Nanobody substitutions against a carboxymuconolactone decarboxylase-like protein

A phenylalanine on a target helix stood out at this site, an aromatic ring among glutamates, histidines and a nearby isoleucine. The target was a carboxymuconolactone decarboxylase-like domain-containing protein, and the binder was a nanobody. Every structure and binding outcome here was computed, not measured.

Target: MRPKSLNRPSIRSEHMARTPTVTRDRIPEKYREAFDHEVAISKNAMENGPGSVMINSPEMRKRANHLVFYFREESELPQNIQEMVMIMTARAKDCQYIWFAHAARARKEGISDAFVDALRDKKPLPKLQGAEQIVVDYATELFGTNRVSDATFKTAIDHFGALLLTELTTMMGYYSMLALNVNAFEVDVPTGGEAPLLV

Starting nanobody: DVQLVESGGGLVQPGGSLRLSCAASESITDKNVLAWYRQGPGEQRELVAVILPGDRTNYADSVKGRFTISRDNAKNMVYLLMSNLRPEDTAVYYCNRLYGDPWGQGTQVTVSS

Co-folded model of the target and the binder:
Amino acid sequence: MRPKSLNRPSIRSEHMARTPTVTRDRIPEKYREAFDHEVAISKNAMENGPGSVMINSPEMRKRANHLVFYFREESELPQNIQEMVMIMTARAKDCQYIWFAHAARARKEGISDAFVDALRDKKPLPKLQGAEQIVVDYATELFGTNRVSDATFKTAIDHFGALLLTELTTMMGYYSMLALNVNAFEVDVPTGGEAPLLV
Amino acid sequence: DVQLVESGGGLVQPGGSLRLSCAASESITDKNVLAWYRQGPGEQRELVAVILPGDRTNYADSVKGRFTISRDNAKNMVYLLMSNLRPEDTAVYYCNRLYGDPWGQGTQVTVSS
Repeated sequence: MRPKSLNRPSIRSEHMARTPTVTRDRIPEKYREAFDHEVAISKNAMENGPGSVMINSPEMRKRANHLVFYFREESELPQNIQEMVMIMTARAKDCQYIWFAHAARARKEGISDAFVDALRDKKPLPKLQGAEQIVVDYATELFGTNRVSDATFKTAIDHFGALLLTELTTMMGYYSMLALNVNAFEVDVPTGGEAPLLV
Repeated sequence: DVQLVESGGGLVQPGGSLRLSCAASESITDKNVLAWYRQGPGEQRELVAVILPGDRTNYADSVKGRFTISRDNAKNMVYLLMSNLRPEDTAVYYCNRLYGDPWGQGTQVTVSS
């Protein structure tokens, strides 16, 4: 019988990610240039997070990172909206890593503590204002039902326009992809900082 | 697209130092991730240094401890200070946003005894 824990096991010496840490010599030669590129970007590329799984396929990881850096550097989605999408995705996918990485950033970008706490604890969500509430309604329906009602879609498209709503929706998908990798490969979540999701 | 123009290359003896500069045609901000790459004769372009938000930096193992990337967002400049240069550092050096296109002309660094 496995030891009980609140979220993920905290017994580090007994739990490891499901695949070994990737090393250069285990990467097929045709992908080593992409591997070297991605490792040089971040000292943690092989050690934690969804990137530590995705580096098993270095060219795919490189292309995925190209997309996320579009959101970081070029997208006109406001930062508070991006953080809202990320924490809503973390909640929807029960992804402790994305929650760890983004809940505190969401607070810093002005998303209310009451909302973040309620989202973490699966409690009724307090009402937000403006674009934040539009994202909550949109994401709740899309993650919950795989569809968006006419009224919710109209409100979202009227506010964001096709360009930004497409980027917002794509970001939900992108972070869902990251969550699947972390969850399936059981990548460890760093300790310290934001309290974990109630799952 | 953002244009990035490299300068400051030249001929230097082994053990020498050189500072490369990169001028951006558009404003750069703390959100931008900026990098230096190099391409030696007959080689593929490789990332050598990156500067991330909050001025966090990472380096390729081959240059770690010898190269320093920095930026001045007010002047739209990125720099690469290269110290303890070796013949294997000989390359055309390029500045770009991480995953950026297009590439500039680069600046040649030649380390020769």

Numbering runs sequentially along each chain, without an antibody scheme. Substitutions always refer to the nanobody, and each variant was built on the best design so far.

L98->R/Y99->H changed two CDR3 residues. L98 lay against target I41 and F69, while Y99 reached H37, I41, K62 and F69 and hydrogen-bonded to E38, N65 and H66. The predicted outcome, against the starting design, was a large loss. No reliable pose emerged. A charge on hydrophobic surface and a shorter ring could both have hurt.

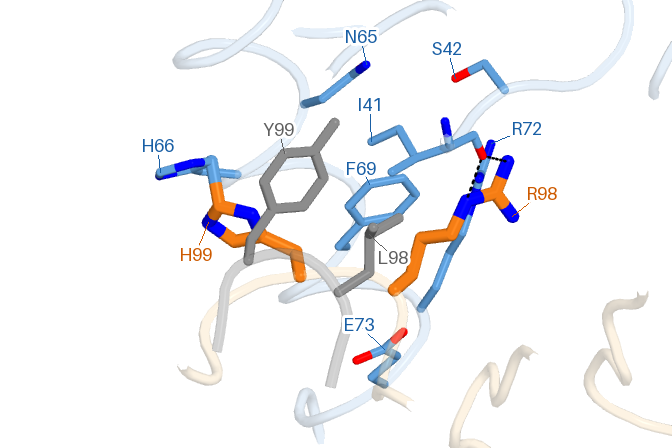
L98->R/Y99->H near target I41, H66 and F69, with old side chains gray, new ones orange and target residues blue. Dashes in these pictures mark polar contacts in a single prediction; a bond that most other predictions lack is treated as absent in the text.

V50->R/Y99->T replaced a CDR2 valine that grazed target A40 and I41, along with the same tyrosine. If tested, it should come out far behind the start. Its placement was uncertain, but threonine probably could not span the tyrosine's contacts.

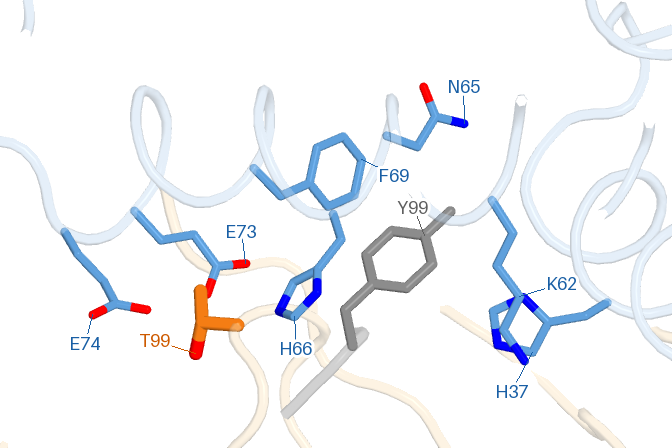
Y99->T, laid onto the earlier pose, near target H37, N65, H66 and F69.

Y59->L/R97->H altered a light CDR2 contact with target A40 and a CDR3 salt bridge to target E74. The complex was predicted to be less stable. The pose was unresolved, though a short, mostly neutral histidine would be unlikely to preserve that bridge.

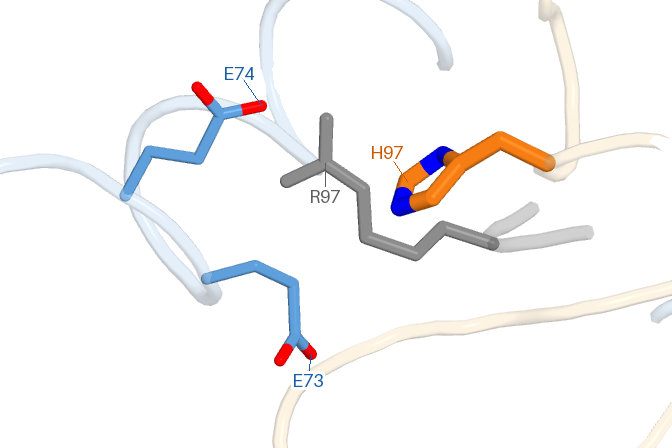
R97->H near target E73 and E74.

N32->D/V50->I changed two marginal contacts, CDR1's N32 with target E73 and V50 with target A40 and I41. The computed result was a large loss, with no dependable pose. Aspartate may have repelled E73, or isoleucine may have crowded the interface.

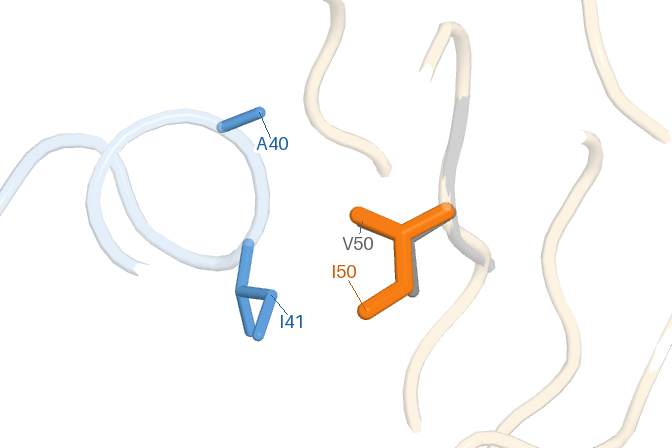
V50->I, laid onto the earlier pose, near target A40 and I41.

V33->W/Y99->R replaced the tyrosine and a CDR1 valine that touched target F69 and hydrogen-bonded through its backbone to E73. This variant was expected to fall far behind the start. It had no convincing placement. Added bulk at 33 and the missing ring at 99 were both plausible causes.

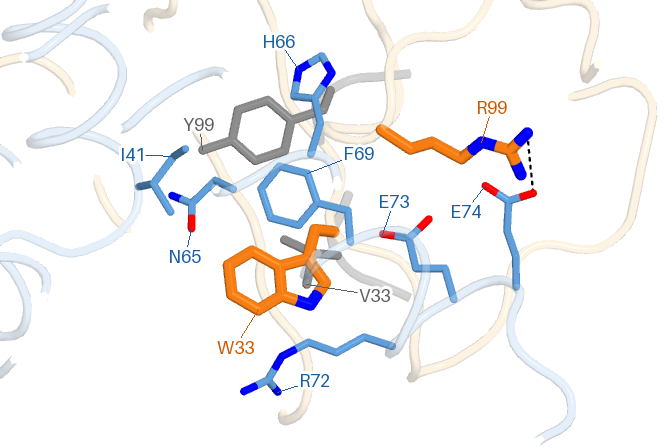
V33->W/Y99->R near target H66, F69 and E73.

N32->Y/Y99->A changed the asparagine beside target E73 and the tyrosine reaching across the site. The modelled complex was much less stable, and its geometry was uncertain. Alanine presumably left most of the tyrosine's space empty.

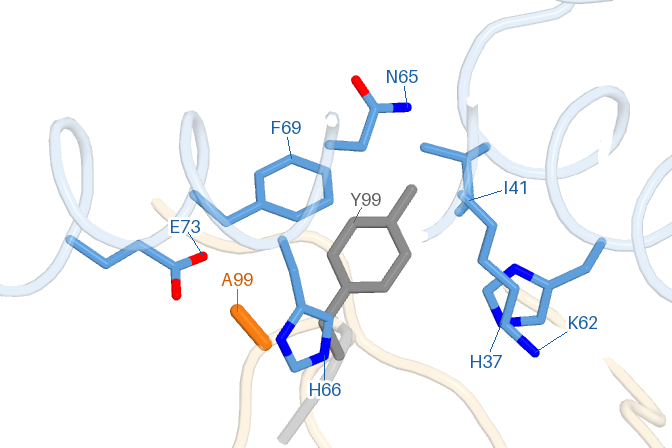
Y99->A near target H37, N65, H66 and F69.

N32->W/R97->Y put aromatic rings at the slight contact with target E73 and the salt bridge to E74. The prediction was a large loss for binding. No trustworthy pose formed, and neither ring could supply the arginine's positive charge.

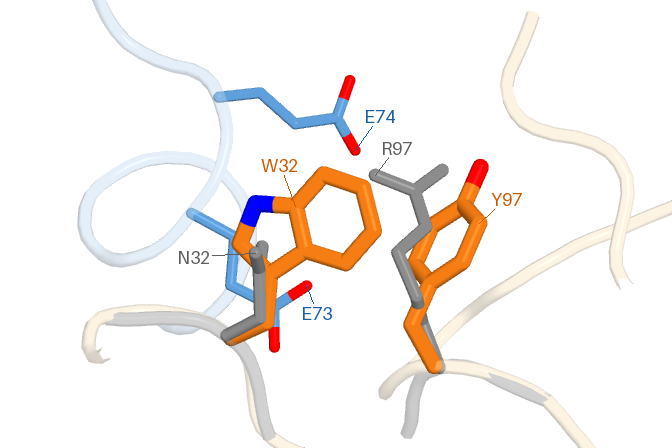
N32->W/R97->Y, laid onto the earlier pose, near target E73 and E74.

N32->E/L98->Q changed the residue skimming target E73 and the leucine against I41 and F69. On testing, it would be expected to trail the start badly. With the pose unresolved, charge repulsion and a polar group on hydrophobic surface were only suspects.

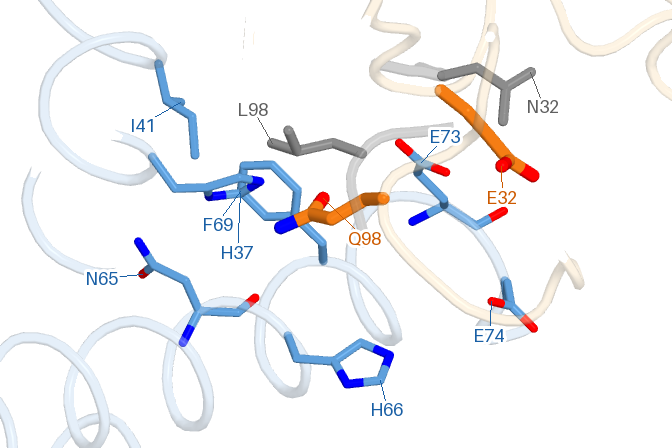
N32->E/L98->Q, laid onto the earlier pose, near target I41, F69 and E73.

N58->D/Y59->F altered CDR2, where N58 touched target I41 and hydrogen-bonded to its backbone, and Y59 brushed A40. Predicted stability fell, and the binder could not be placed reliably. Aspartate lacks asparagine's amide donor, which may have cost the backbone bond.

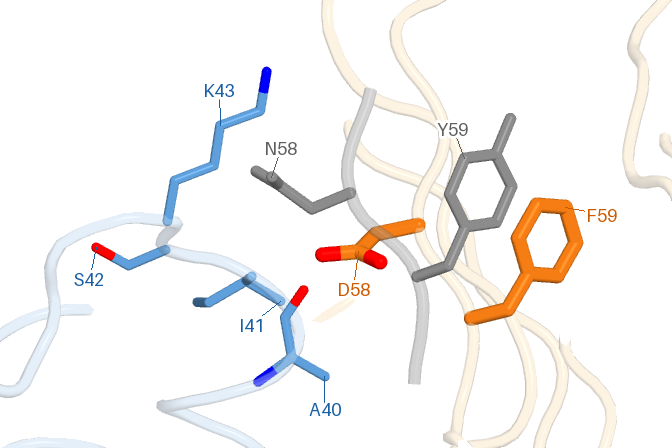
N58->D/Y59->F near target A40, I41 and K43.

L52->F/L98->A changed a CDR2 leucine just reaching target I41 and the CDR3 leucine against I41 and F69. Relative to the start, the predicted outcome was a gain, and both substitutions were carried forward. F52 rested on I41, while A98 kept both hydrophobic contacts and added a backbone hydrogen bond to target H37. Better coverage of I41 may have outweighed binder R56 approaching the like-charged target K43.

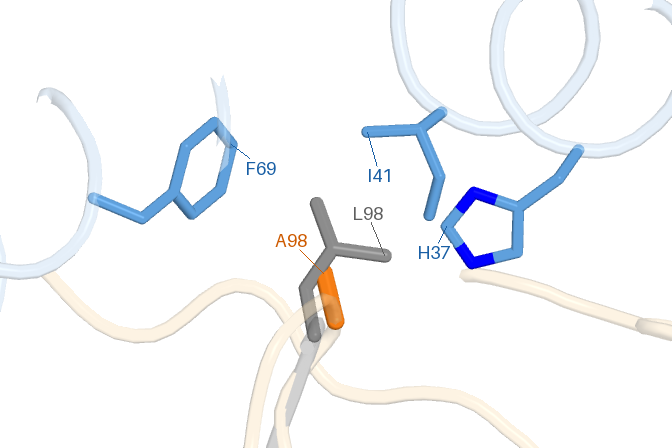
L98->A near target H37, I41 and F69.

N32->Y/V33->T changed the faint contact with target E73 and the valine touching F69 and bonded to E73. It should come out ahead of the best design so far, by prediction, and both were kept. Y32 now lay against E73, and the similarly sized T33 retained valine's contacts, although binder D1 came near the like-charged E74. The added contact may have helped, which would point to Y99->A as the earlier problem with Y32.

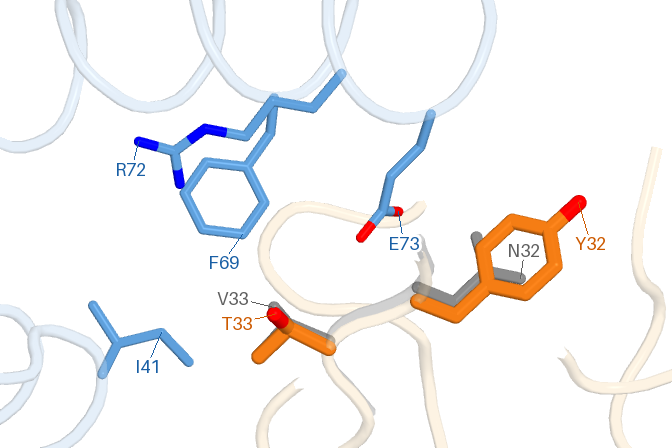
N32->Y/V33->T near target F69 and E73.

Y32->R/T33->Y revisited that pair, with Y32 against target E73 and T33 touching F69 and bonded to E73. The computed complex was less stable than the best design so far. R32 touched E73 without forming a salt bridge. Y33 reached I41 and F69 but lost the backbone hydrogen bond, perhaps because its bulk shifted the loop.

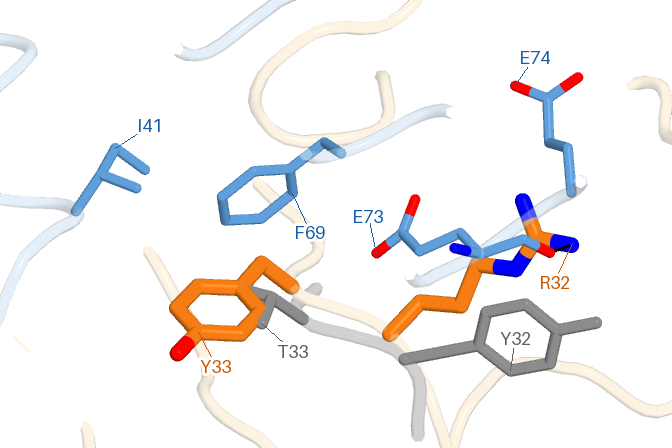
Y32->R/T33->Y near target I41, F69 and E73.

F52->W/R97->Y replaced the ring on target I41 and the arginine, which by then bridged both E73 and E74. The predicted binding outcome was a loss. W52 still met I41, but Y97 made no steady contact. The missing salt bridges were the likelier cause, even with D1 no longer near E74.

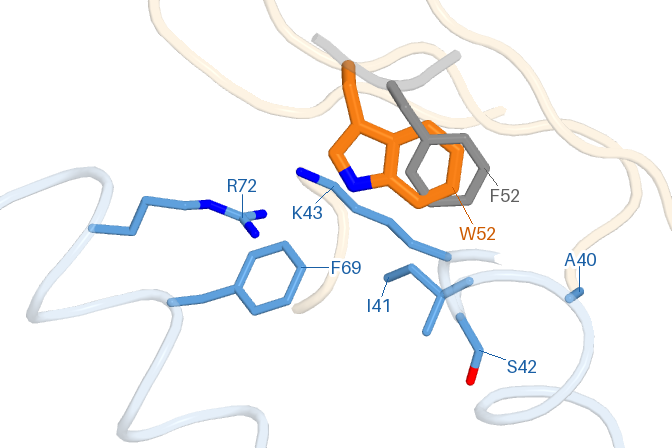
F52->W near target I41, K43 and F69.

P53->I/N58->L changed a CDR2 proline without steady target contact and the asparagine, then hydrogen-bonded to the backbone of target A40. If tested, it should finish behind the best design so far. I53 reached target E73 and L58 met I41 and K43, but the hydrogen bond disappeared and A98 left I41. The new contacts apparently did not compensate.

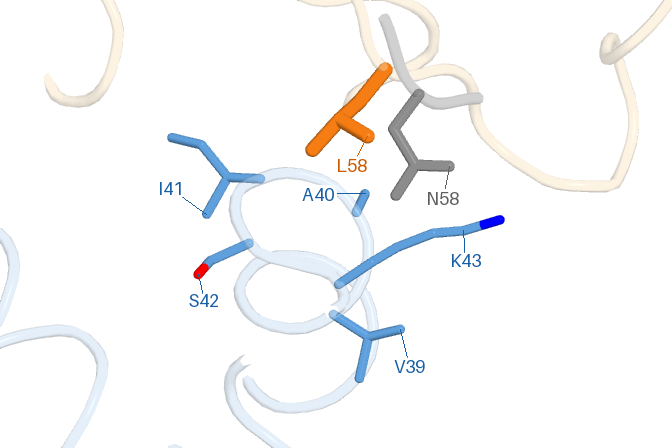
N58->L near target A40, I41 and K43.

V50->L/A98->N replaced a valine on target I41 and the alanine on I41 and F69. The modelled complex became less stable. L50 touched A40 and I41, and N58 bonded to I41's backbone. N98 hydrogen-bonded to target H37 but left I41, while binder Y37 lost its packing against H37. A polar side chain may have suited this hydrophobic spot poorly.

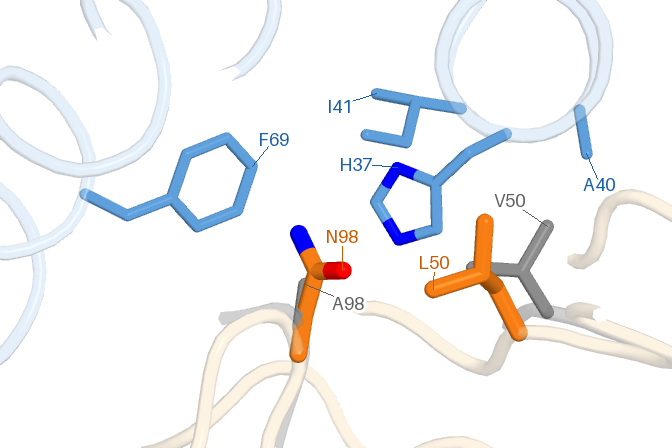
V50->L/A98->N near target H37, A40, I41 and F69.

T33->F/P53->Q changed the threonine touching target F69 and bonded to E73, plus the noncontacting proline. Against the best design so far, the computed outcome was a loss. F33 kept those contacts and added target R72, which Q53 grazed, but A98 lost F69. The larger ring may have disturbed neighboring packing, or the loop may have needed proline's rigidity.

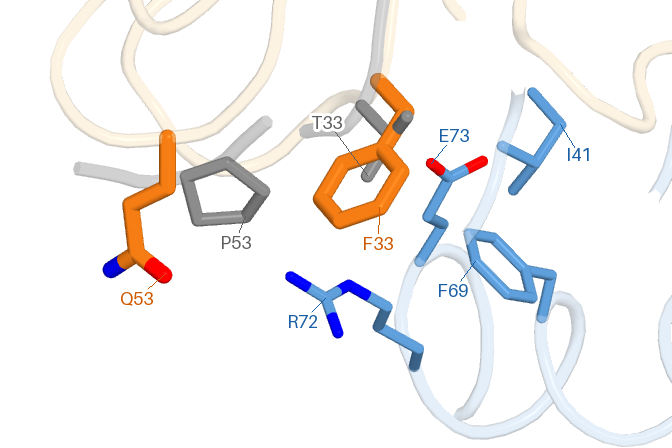
T33->F/P53->Q near target F69, R72 and E73.

D55->G/A98->L replaced a CDR2 aspartate without steady target contact and the alanine on target I41 and F69. It was predicted to come out far ahead of the best design so far, and both were kept. G55 made no steady contact, and the restored L98 touched I41 and F69. F52 gained F69, N58 gained I41, and D1 moved clear of E74, although Y32 left E73 and Y99 left K62. Leucine may have filled the space better while glycine let CDR2 settle, but their effects were not separated.

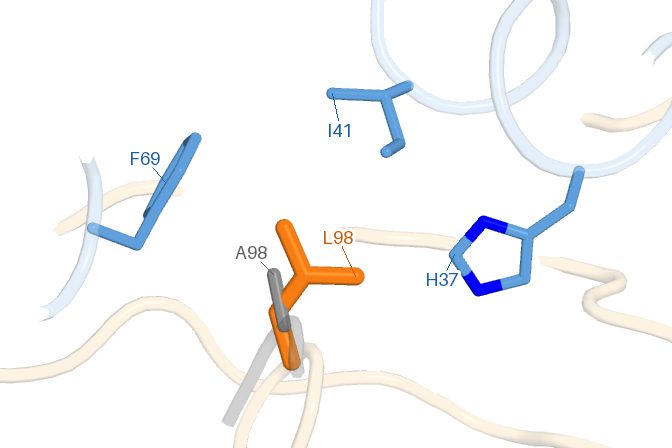
A98->L near target H37, I41 and F69.

That variant was the best overall. It carried N32->Y/V33->T/L52->F/D55->G, had a confidently modelled interface, and was predicted to bind far better than the start.

Final nanobody: DVQLVESGGGLVQPGGSLRLSCAASESITDKYTLAWYRQGPGEQRELVAVIFPGGRTNYADSVKGRFTISRDNAKNMVYLLMSNLRPEDTAVYYCNRLYGDPWGQGTQVTVSS

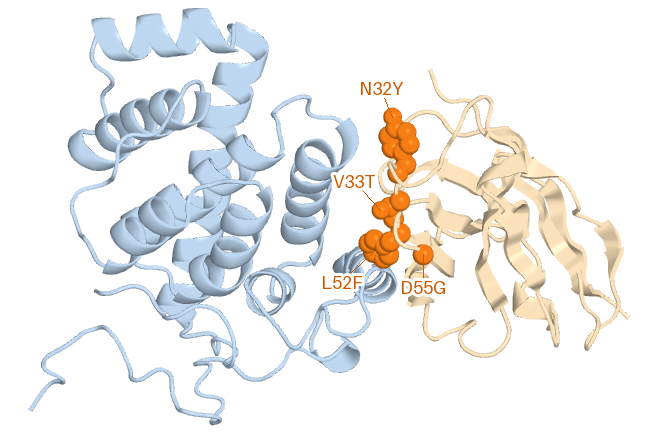
The whole final complex, with the target pale blue, the binder pale orange and side chains differing from the start as orange spheres.

Because substitutions came in pairs, preferences at single positions remain inferences. The predictions favored hydrophobic cover for target I41 and F69, from binder L98 and F52, and tyrosine at 99, spanning the site and hydrogen-bonding to target E38 and H66. They also favored arginine at 97 opposite E74, a small residue at 33 bonding to E73, and asparagine at 58 bonding to the target backbone around A40 and I41. Glycine at 55 and tyrosine at 32 accompanied gains without holding steady final contacts. Framework Y37, Q44 and L47, never varied, covered target H37, E33, A40 and I41.

The predictions argued against replacing Y99, R97, N58 or P53, and against polar side chains at 98, aromatics at 33, acids at 32 and anything larger than valine at 50.